Q: One methionine, near the end of a helix, stands out at this site: several side chains of a nanobody gather around it. The target is thiamine-phosphate pyrophosphorylase from Alphaproteobacteria, an enzyme of vitamin B1 synthesis, perhaps shown here as a single domain. Here are the two chains, each numbered straight through from its first residue, not by an antibody scheme.
Target: MKLDPFYLIVDNADWVERLVPLGIKLIQLRMKNKNIEIINHHIKRAKNICDKFGAQLVINDYWKIAIDEKCDFIHLGQEDLCNADIPAIRKNGIKFGLSTHDEHELDISMSVSPEYIALGPIYPTILKK
Starting nanobody: EVQLQASGGGLVQAGGSLRLSCAASGSNIRRYVMAWYRQSPGKERELVAKSSRGKITYADSVKGRFTISNDAAKNTVDLQMNSLKPEDTAVYYCNATDLVLPGGGPVLPFVWGQGTQVTVSS

Predicted structure:
Amino acid sequence: MKLDPFYLIVDNADWVERLVPLGIKLIQLRMKNKNIEIINHHIKRAKNICDKFGAQLVINDYWKIAIDEKCDFIHLGQEDLCNADIPAIRKNGIKFGLSTHDEHELDISMSVSPEYIALGPIYPTILKK
Amino acid sequence: EVQLQASGGGLVQAGGSLRLSCAASGSNIRRYVMAWYRQSPGKERELVAKSSRGKITYADSVKGRFTISNDAAKNTVDLQMNSLKPEDTAVYYCNATDLVLPGGGPVLPFVWGQGTQVTVSS
Repeated sequence: MKLDPFYLIVDNADWVERLVPLGIKLIQLRMKNKNIEIINHHIKRAKNICDKFGAQLVINDYWKIAIDEKCDFIHLGQEDLCNADIPAIRKNGIKFGLSTHDEHELDISMSVSPEYIALGPIYPTILKK
Repeated sequence: EVQLQASGGGLVQAGGSLRLSCAASGSNIRRYVMAWYRQSPGKERELVAKSSRGKITYADSVKGRFTISNDAAKNTVDLQMNSLKPEDTAVYYCNATDLVLPGGGPVLPFVWGQGTQVTVSS
């Protein structure tokens, strides 16, 4: 699978609903330190608009919700990778990308055949125009 | 964009040898971390050997038996497998990972070759 080189990261569904109709093709919803019910609501909204416009939604961390809402792409950090049920994620047809910080984590991450790997302490991609 | 073609798999008796070859096209292998992984039925892929800018790493289970070598002139990365055991039976995959991110974001480009089956009979 080839990722769109313009990979936007936002922290709420309002941004997804604004940007996806404008032509964004790849967008990650990354919500931290929020009530799980709020996160679920935002994931539902984001999925709905991304499905409507054919954009690829990536859910950060919340793989159980991604399964429940039938999302097809997630992003995990190393701690989440250790705790995630990778067989269940694959069984539900969910693709995933991983964050890594060094070559050791890279080797571990490559072994689970992710769709992409990000190296470094920064988010995967926000390209300046 | 680099493309990888692995070859050299087959059926071999325990104690035998095989040489796998990964031919790269579209870019020079010197740019990449080149690696061989293998996958047995029901398991995730595991690193077998890695060559990163002259540093070579082997899985403990293959040290002393397998040798990875790069040939920049032929643009190939080979895996010489000696003293093969039934446990080495797997699909072997070559991988190229670009750790150089000129002008790009933090997402690492990588590509897998198609697998080549190695079967070691007892």
What holds them together at the outset?

A: The methionine is the target's Met110. In the starting model, the binder's Tyr37, Asn95, Phe110 and Trp112 all rest against it. Beside it lies an acidic patch, where the binder's Lys50 forms salt bridges with the target's Glu103 and Asp107. Farther along, the binder's third loop (CDR3) runs beside a target strand, with backbone hydrogen bonds from Pro106 to Leu119 and from Leu108 to Ile117. None of this is measured: the structures are modelled, and each effect on binding is a computed call that rests on how a prediction model rated the interface.

Q: Pick the right word for the K50D + S52N + T97N + L99Y mutant's binding: stronger or weaker?

A: Weaker, and by a large margin, in the prediction. Lys50, in CDR2, loses its salt bridges with the target's Glu103 and Asp107. Asp50 would bring a negative charge to an acidic patch, so repulsion probably contributes. Ser52, Thr97 and Leu99 made only slight contacts before. The model can't place this mutant reliably, so its new contacts can't be read, and the four effects can't be separated. The starting design remains the running best.

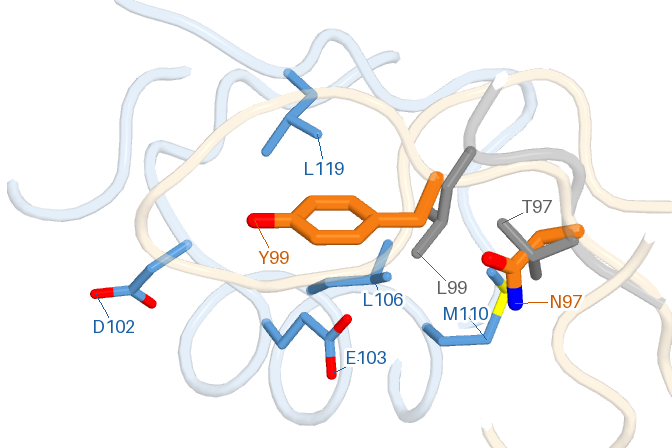
L99Y and T97N laid onto the earlier design's pose, with the old side chains gray, the new ones orange and target residues including Glu103, Leu106 and Met110 blue. Dashes in these pictures mark polar contacts in a single prediction; only those that persist from model to model count as bonds in the text.

Q: Might the N95V mutant be expected to bind the target more poorly?

A: Yes, poorer binding is expected. Asn95 opens CDR3 and lies against the target's Met110. Valine is greasier, which might seem to suit a methionine, yet the model finds no dependable placement for this mutant. The contacts don't explain why. Asn95 stays.

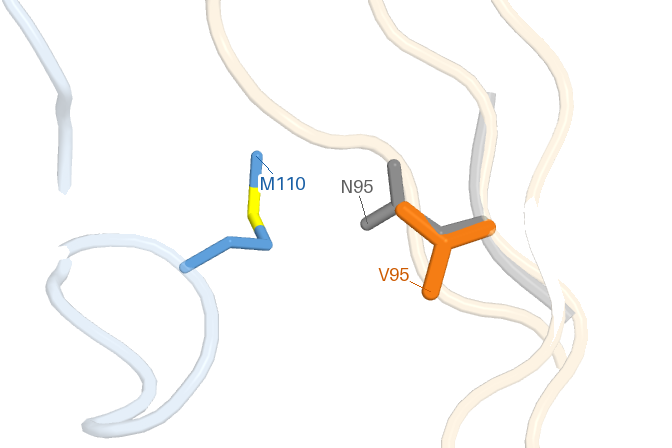
N95V laid onto the earlier design's pose, beside the target's Met110.

Q: Say whether N95V + L99M + G105L + P106N raises binding.

A: It doesn't; it lowers predicted binding a great deal. N95V is already predicted to hurt by itself, so it may well be part of the problem here. The other three substitutions also fall in CDR3: Leu99 lightly touches the target's Glu103 and Leu106, Gly105 has no lasting contact, and Pro106 pairs through its backbone with the target's Leu119. No trustworthy pose emerges, so their shares remain unknown. The starting design is kept.

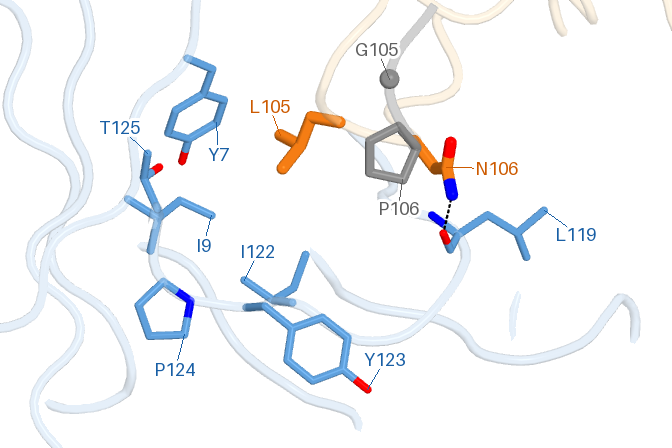
P106N and G105L near target residues including Tyr7, Leu119 and Ile122.

Q: Pick the right word for the V100P + P106G + V107I mutant's binding: stronger or weaker?

A: Stronger, by prediction. In CDR3, Val107 touches only the target's Tyr116, while Ile107 also reaches Leu3 and Tyr7. Its extra greasy bulk probably helps. Pro100 now meets the target's Leu119, which Val100 did not steadily touch, and Gly106 keeps the backbone bond to that same leucine. Elsewhere, the binder's Ser52 gains a hydrogen bond to Glu103, and Leu99 settles against it. The three substitutions come together, so none can claim the gain. All three carry forward in the new running best.

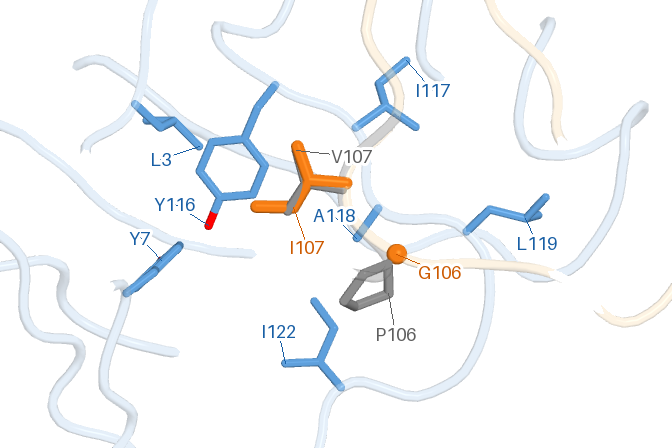
V107I and P106G beside target residues including Leu3, Tyr7, Tyr116 and Leu119.

Q: Might the F110P mutant be expected to bind the target more poorly?

A: Yes, much poorer binding is expected. Phe110, near the end of CDR3, lies against the target's Met110, Tyr116 and Ile117. Proline has no aromatic ring and offers less greasy surface, which likely costs much of that contact. The mutant's pose is too uncertain to show what replaces it. Phe110 stays in the running best.

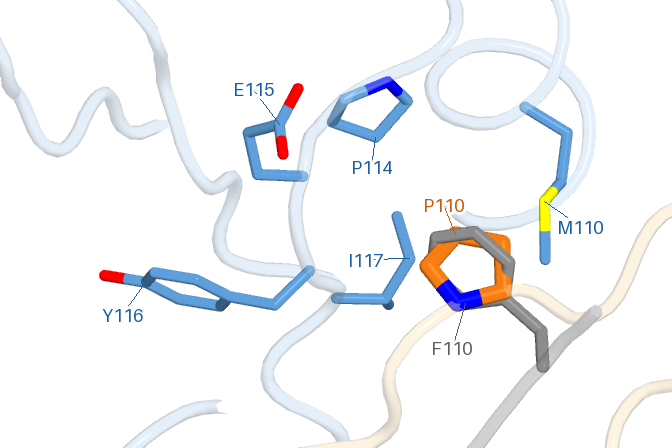
F110P beside the target's Met110, Pro114, Glu115, Tyr116 and Ile117.

Q: Say whether I56T + P102A + G106P raises binding.

A: It doesn't; predicted binding falls sharply. Ile56 in CDR2 and Pro102 in CDR3 have no lasting target contact, before or after. Pro106, the residue the starting design had, still makes the backbone bond to the target's Leu119. The losses appear elsewhere: Ser52 gives up its bond to Glu103, Pro100 its contact with Leu119, and Ile107 its contact with Tyr7. Those losses fit a weaker interface, but the model doesn't show which substitution causes them. None is kept.

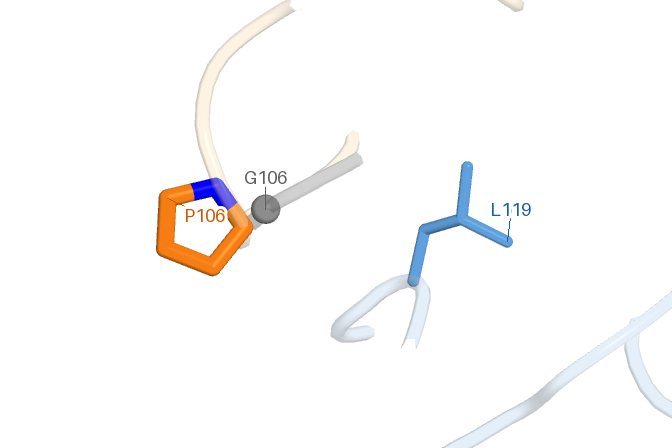
G106P beside the target's Leu119.

Q: Pick the right word for the K50T + I107F + L108P + F110I mutant's binding: stronger or weaker?

A: Weaker, by a wide margin in the prediction. Before the change, Lys50 bridges to the target's Glu103 and Asp107, Ile107 touches Leu3, Tyr7 and Tyr116, Leu108 sits against Leu106 and Leu119 while its backbone bonds to Ile117, and Phe110 covers Met110. The altered binder can't be placed with confidence. Losing the ring at position 110 may contribute, since F110P alone is also predicted to be costly, but the blame can't be divided. The running best is unchanged.

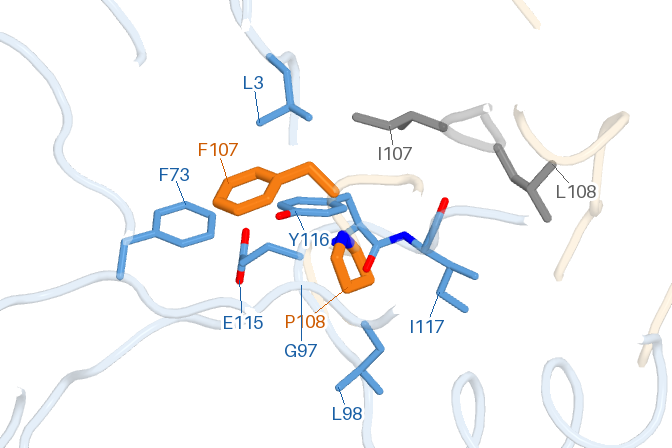
I107F and L108P laid onto the earlier design's pose, near target residues including Leu3, Tyr116 and Ile117.

Q: Might the G106M mutant be expected to bind the target more poorly?

A: Yes, poorer binding is expected. Met106 keeps the backbone bond to the target's Leu119, so that pairing survives the change. What disappears is the hydrogen bond between the binder's Ser52 and the target's Glu103. The much larger side chain may fit less comfortably here than glycine. Gly106 stays.

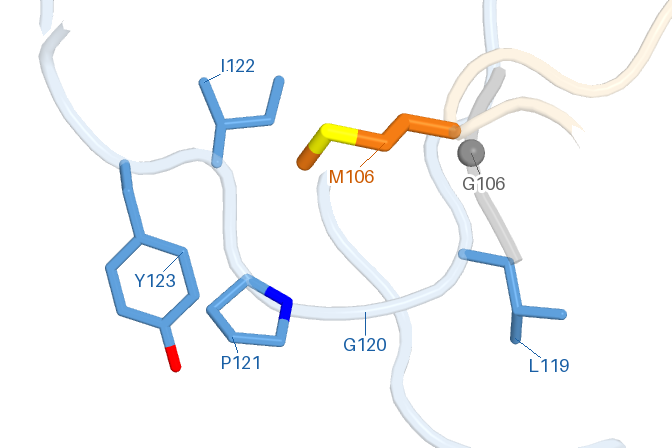
G106M beside target residues including Leu119, Gly120 and Pro121.

Q: Say whether K50Y + S52I + P102S + L108F raises binding.

A: It does, according to the prediction. Tyr50 gives up the salt bridges of Lys50, but it hydrogen-bonds to the target's Asp107 and also rests against Met110. An aromatic residue that can also hydrogen-bond plausibly suits this mix of acid and grease. Ile52 loses the bond to Glu103, Ser102 has no lasting contact, and Phe108 keeps both its backbone bond to Ile117 and its contact with Leu119.

The whole pose shifts as well. The binder's Val33 now meets Met110, and the side chain of Tyr37 bonds to that residue's backbone, while Asn95 moves off it. With so much moving at once, no single substitution earns the credit. All four join the running best.

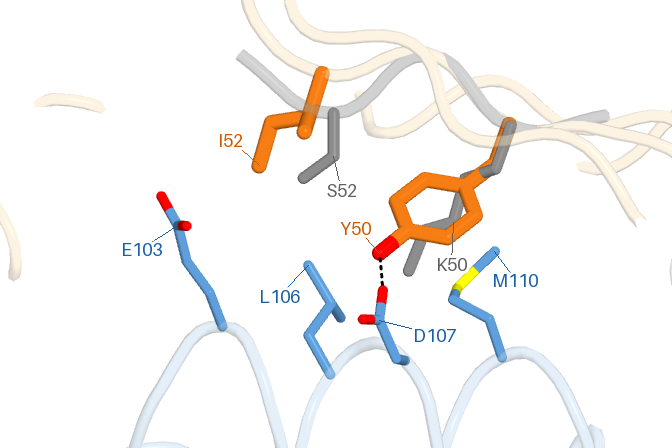
K50Y and S52I, with the old binder laid onto the new pose, beside the target's Glu103, Leu106, Asp107 and Met110.

Q: Pick the right word for the G106F + I107P + F108L + P109A mutant's binding: stronger or weaker?

A: Weaker, and the predicted drop is large. In the running best, Ile107 lies against the target's Tyr7, Tyr116 and Ala118, Phe108 against Leu119, and Pro109 only grazes its neighbors. Gly106 and Phe108 also hold the strand through backbone bonds. Swapping Ile107 for proline probably gives up greasy contact, but four neighboring changes can't be told apart, and no reliable pose is available. None is adopted.

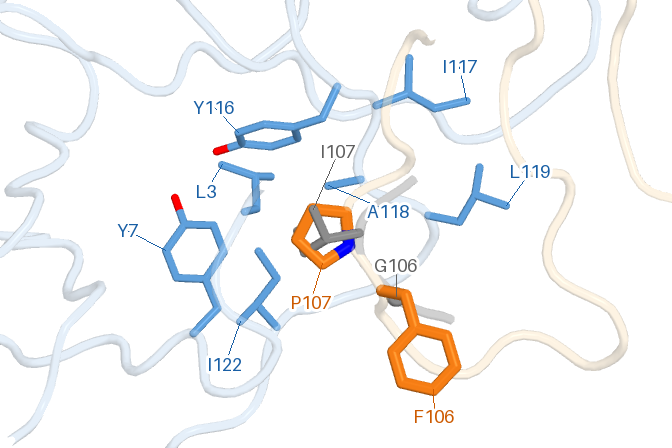
I107P and G106F laid onto the earlier design's pose, near target residues including Tyr7, Tyr116, Ala118 and Leu119.

Q: Might the F110V mutant be expected to bind the target more poorly?

A: Yes, poorer binding is expected. Val110 keeps the backbone bond to the target's Glu115 and touches that residue, but it no longer reaches Met110, Ser113, Pro114 or Ile117 as Phe110 does. The smaller side chain, without a ring, probably covers too little. Pro109 gains contact with Leu3, while Thr97 loses Ile117. Phe110 remains.

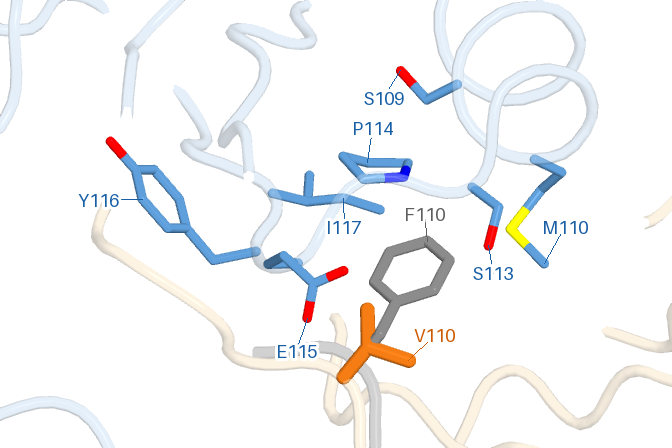
F110V beside target residues including Met110, Pro114, Glu115 and Ile117.

Q: Say whether Y50K + P100G + G106R + F108V raises binding.

A: It doesn't; predicted binding goes down. Lys50 restores a salt bridge with the target's Asp107 but loses Tyr50's contact with Met110. Gly100 touches nothing steadily, nor did Pro100 in this running best. Arg106 keeps the backbone bond to Leu119, and Val108 keeps its own to Ile117 while touching Leu106, Ile117 and Leu119.

The pose shifts, costing Val33 its contact with Met110 and Tyr37 its bond there. Regaining a charge pair apparently doesn't make up for these losses, though the four substitutions can't be separated. All are dropped.

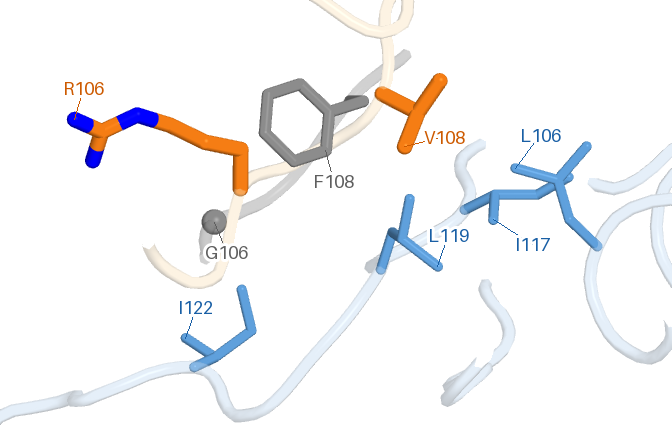
F108V and G106R beside the target's Leu106, Ile117, Leu119 and Ile122.

Q: Pick the right word for the T97V mutant's binding: stronger or weaker?

A: Stronger, by prediction. Thr97, early in CDR3, lies against the target's Ile117. Val97 keeps that contact and adds Met110. Valine is close to threonine in size but has no hydroxyl, so it probably sits more easily among greasy neighbors. This is a lone substitution, so the predicted gain belongs to it. Val97 enters the running best.

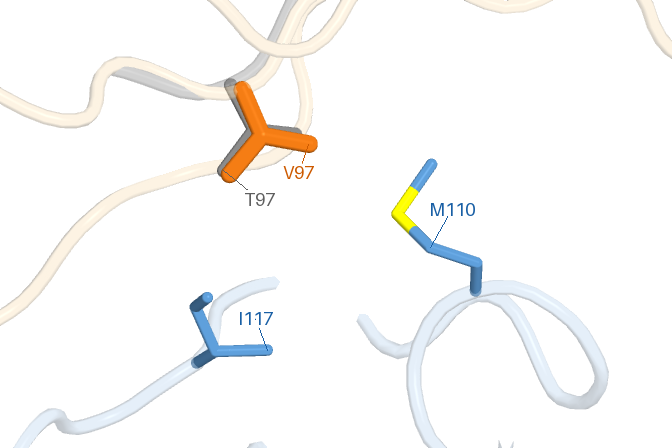
T97V beside the target's Met110 and Ile117.

Q: Might the G106R mutant be expected to bind the target more poorly?

A: Yes, poorer binding is expected. Arg106 still makes the backbone bond to the target's Leu119, and no other listed contact changes, so the contacts don't explain the loss. The long, charged side chain may simply be unwelcome here, much as the bulk of Met106 appears to be. Glycine is retained.

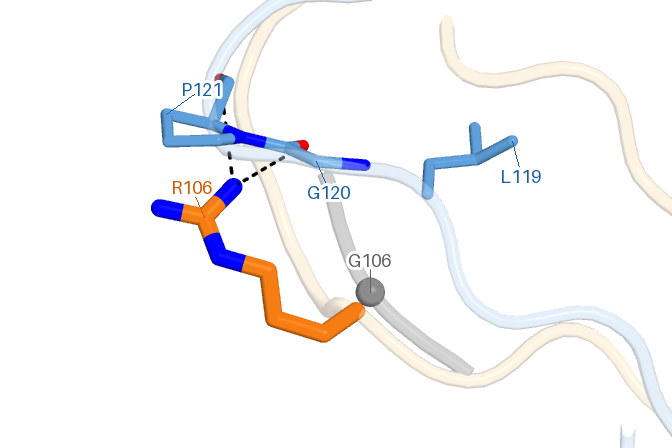
G106R beside the target's Leu119, Gly120 and Pro121.

Q: Say whether Y50K + L99I + G106R + F108L raises binding.

A: It doesn't; it lowers predicted binding severely. G106R is already predicted to hurt alone, so it probably accounts for part of this. Lys50 bridges to the target's Asp107 and still touches Met110. Ile99 trades Leu119 for Leu106, and Leu108 keeps its backbone bond to Ile117 and its contact with Leu119. Elsewhere, the binder's Leu47 and Val97 come away from Met110, and Phe110 from Glu115. The remaining shares can't be assigned, and the running best stands.

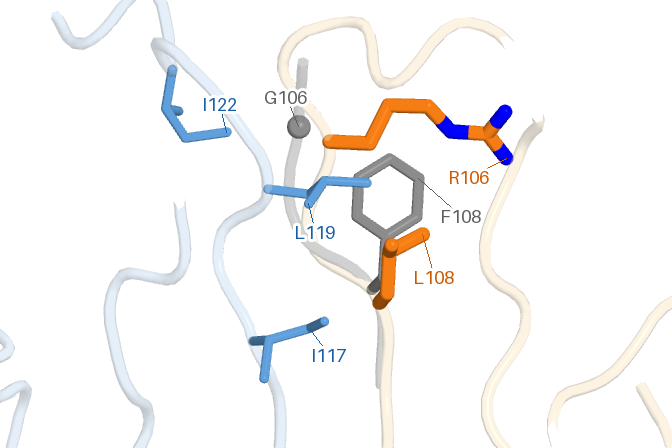
G106R and F108L beside the target's Ile117, Leu119 and Ile122.

Q: Pick the right word for the L101M mutant's binding: stronger or weaker?

A: Neither; the two are predicted to be about equal. Residue 101, in the middle of CDR3, has no lasting target contact as leucine or as methionine. Exchanging one greasy side chain for another there probably leaves the interface much as it was. Leu101 is kept.

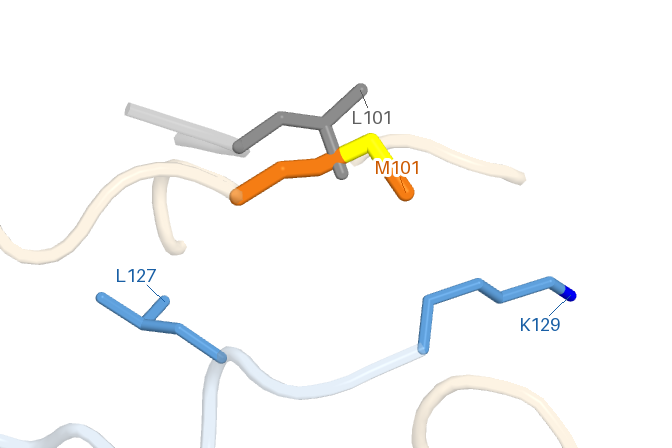
L101M near the target's Leu127 and Lys129.

Q: Might the G105S mutant be expected to bind the target more poorly?

A: No; binding should be similar. Gly105 only brushes the target's Leu119, while Ser105 settles against Gly120. That small new contact apparently adds little. The substitution isn't carried forward.

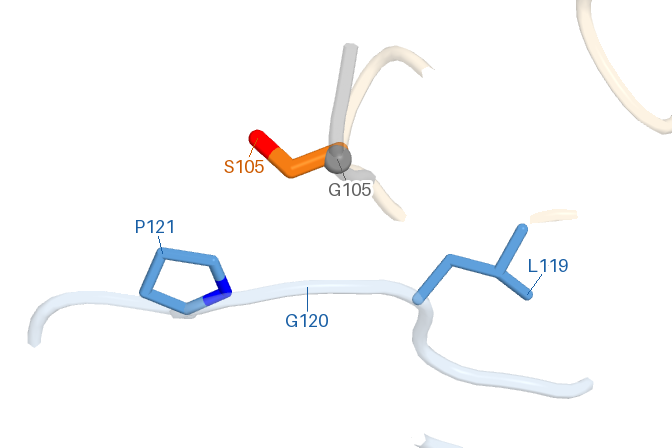
G105S beside the target's Leu119, Gly120 and Pro121.

Q: Say whether Y50K + L101F + G104L + F108L raises binding.

A: It doesn't; predicted binding drops heavily. Phe101 and Leu104 make no lasting contact with the target. Lys50 again bridges to Asp107, and Leu108 again keeps its backbone bond to Ile117. Once more, Leu47 and Val97 lose Met110, and Phe110 loses Glu115. Y50K and F108L also occur together in the mutant with L99I and G106R, which shows the same losses, so that pair is a reasonable suspect. Neither is tested alone. The running best is unchanged.

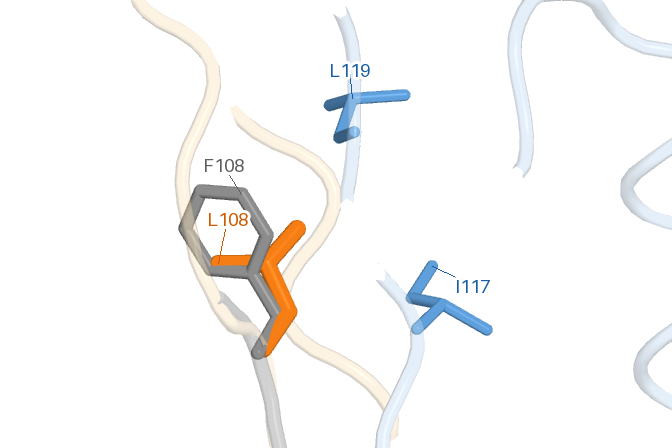
F108L beside the target's Ile117 and Leu119.

Q: Which design comes out on top overall, and how does it differ from the start?

A: The T97V mutant, predicted to bind far more strongly than the starting design. It carries K50Y, S52I, T97V, V100P, P102S, P106G, V107I and L108F.
Final nanobody: EVQLQASGGGLVQAGGSLRLSCAASGSNIRRYVMAWYRQSPGKERELVAYSIRGKITYADSVKGRFTISNDAAKNTVDLQMNSLKPEDTAVYYCNAVDLPLSGGGGIFPFVWGQGTQVTVSS

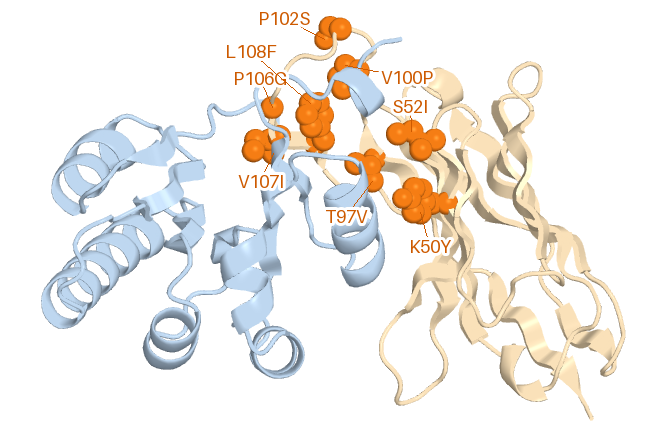
The whole final complex, with the target pale blue, the binder pale orange and the side chains that differ from the start shown as orange spheres.

Q: What, then, does this target want from a binder?

A: The predictions favor a greasy, partly aromatic surface around the target's Met110, joined to a CDR3 that pairs with the strand through its backbone.

Position 110 gives the clearest lesson: keep phenylalanine. Proline and valine are each predicted to be worse alone, and isoleucine appears only in a failing group. Position 97 favors valine, the one gain traced to a single substitution. Position 106 favors glycine, since methionine and arginine each lose alone even with the backbone bond intact.

Other preferences are less certain because the substitutions came in groups. Position 50 seems to favor tyrosine, which bonds to Asp107 and touches Met110; lysine appears only in weaker mutants once tyrosine is in place, and aspartate beside Glu103 and Asp107 looks unwise. Position 107 seems to want isoleucine against Tyr7 and Tyr116, and position 108 phenylalanine against Leu119. Asparagine at 95 is best left alone, though valine there was tried only before the pose shifted.

In the framework, Tyr37, Leu47 and Trp112 support the site and were never varied. Arg45 bonds to Ser113 but lies close to the like-charged Arg90, a possible weak spot. Positions 101 and 105 tolerate the modest single changes tried, so they seem less promising places to look for gains.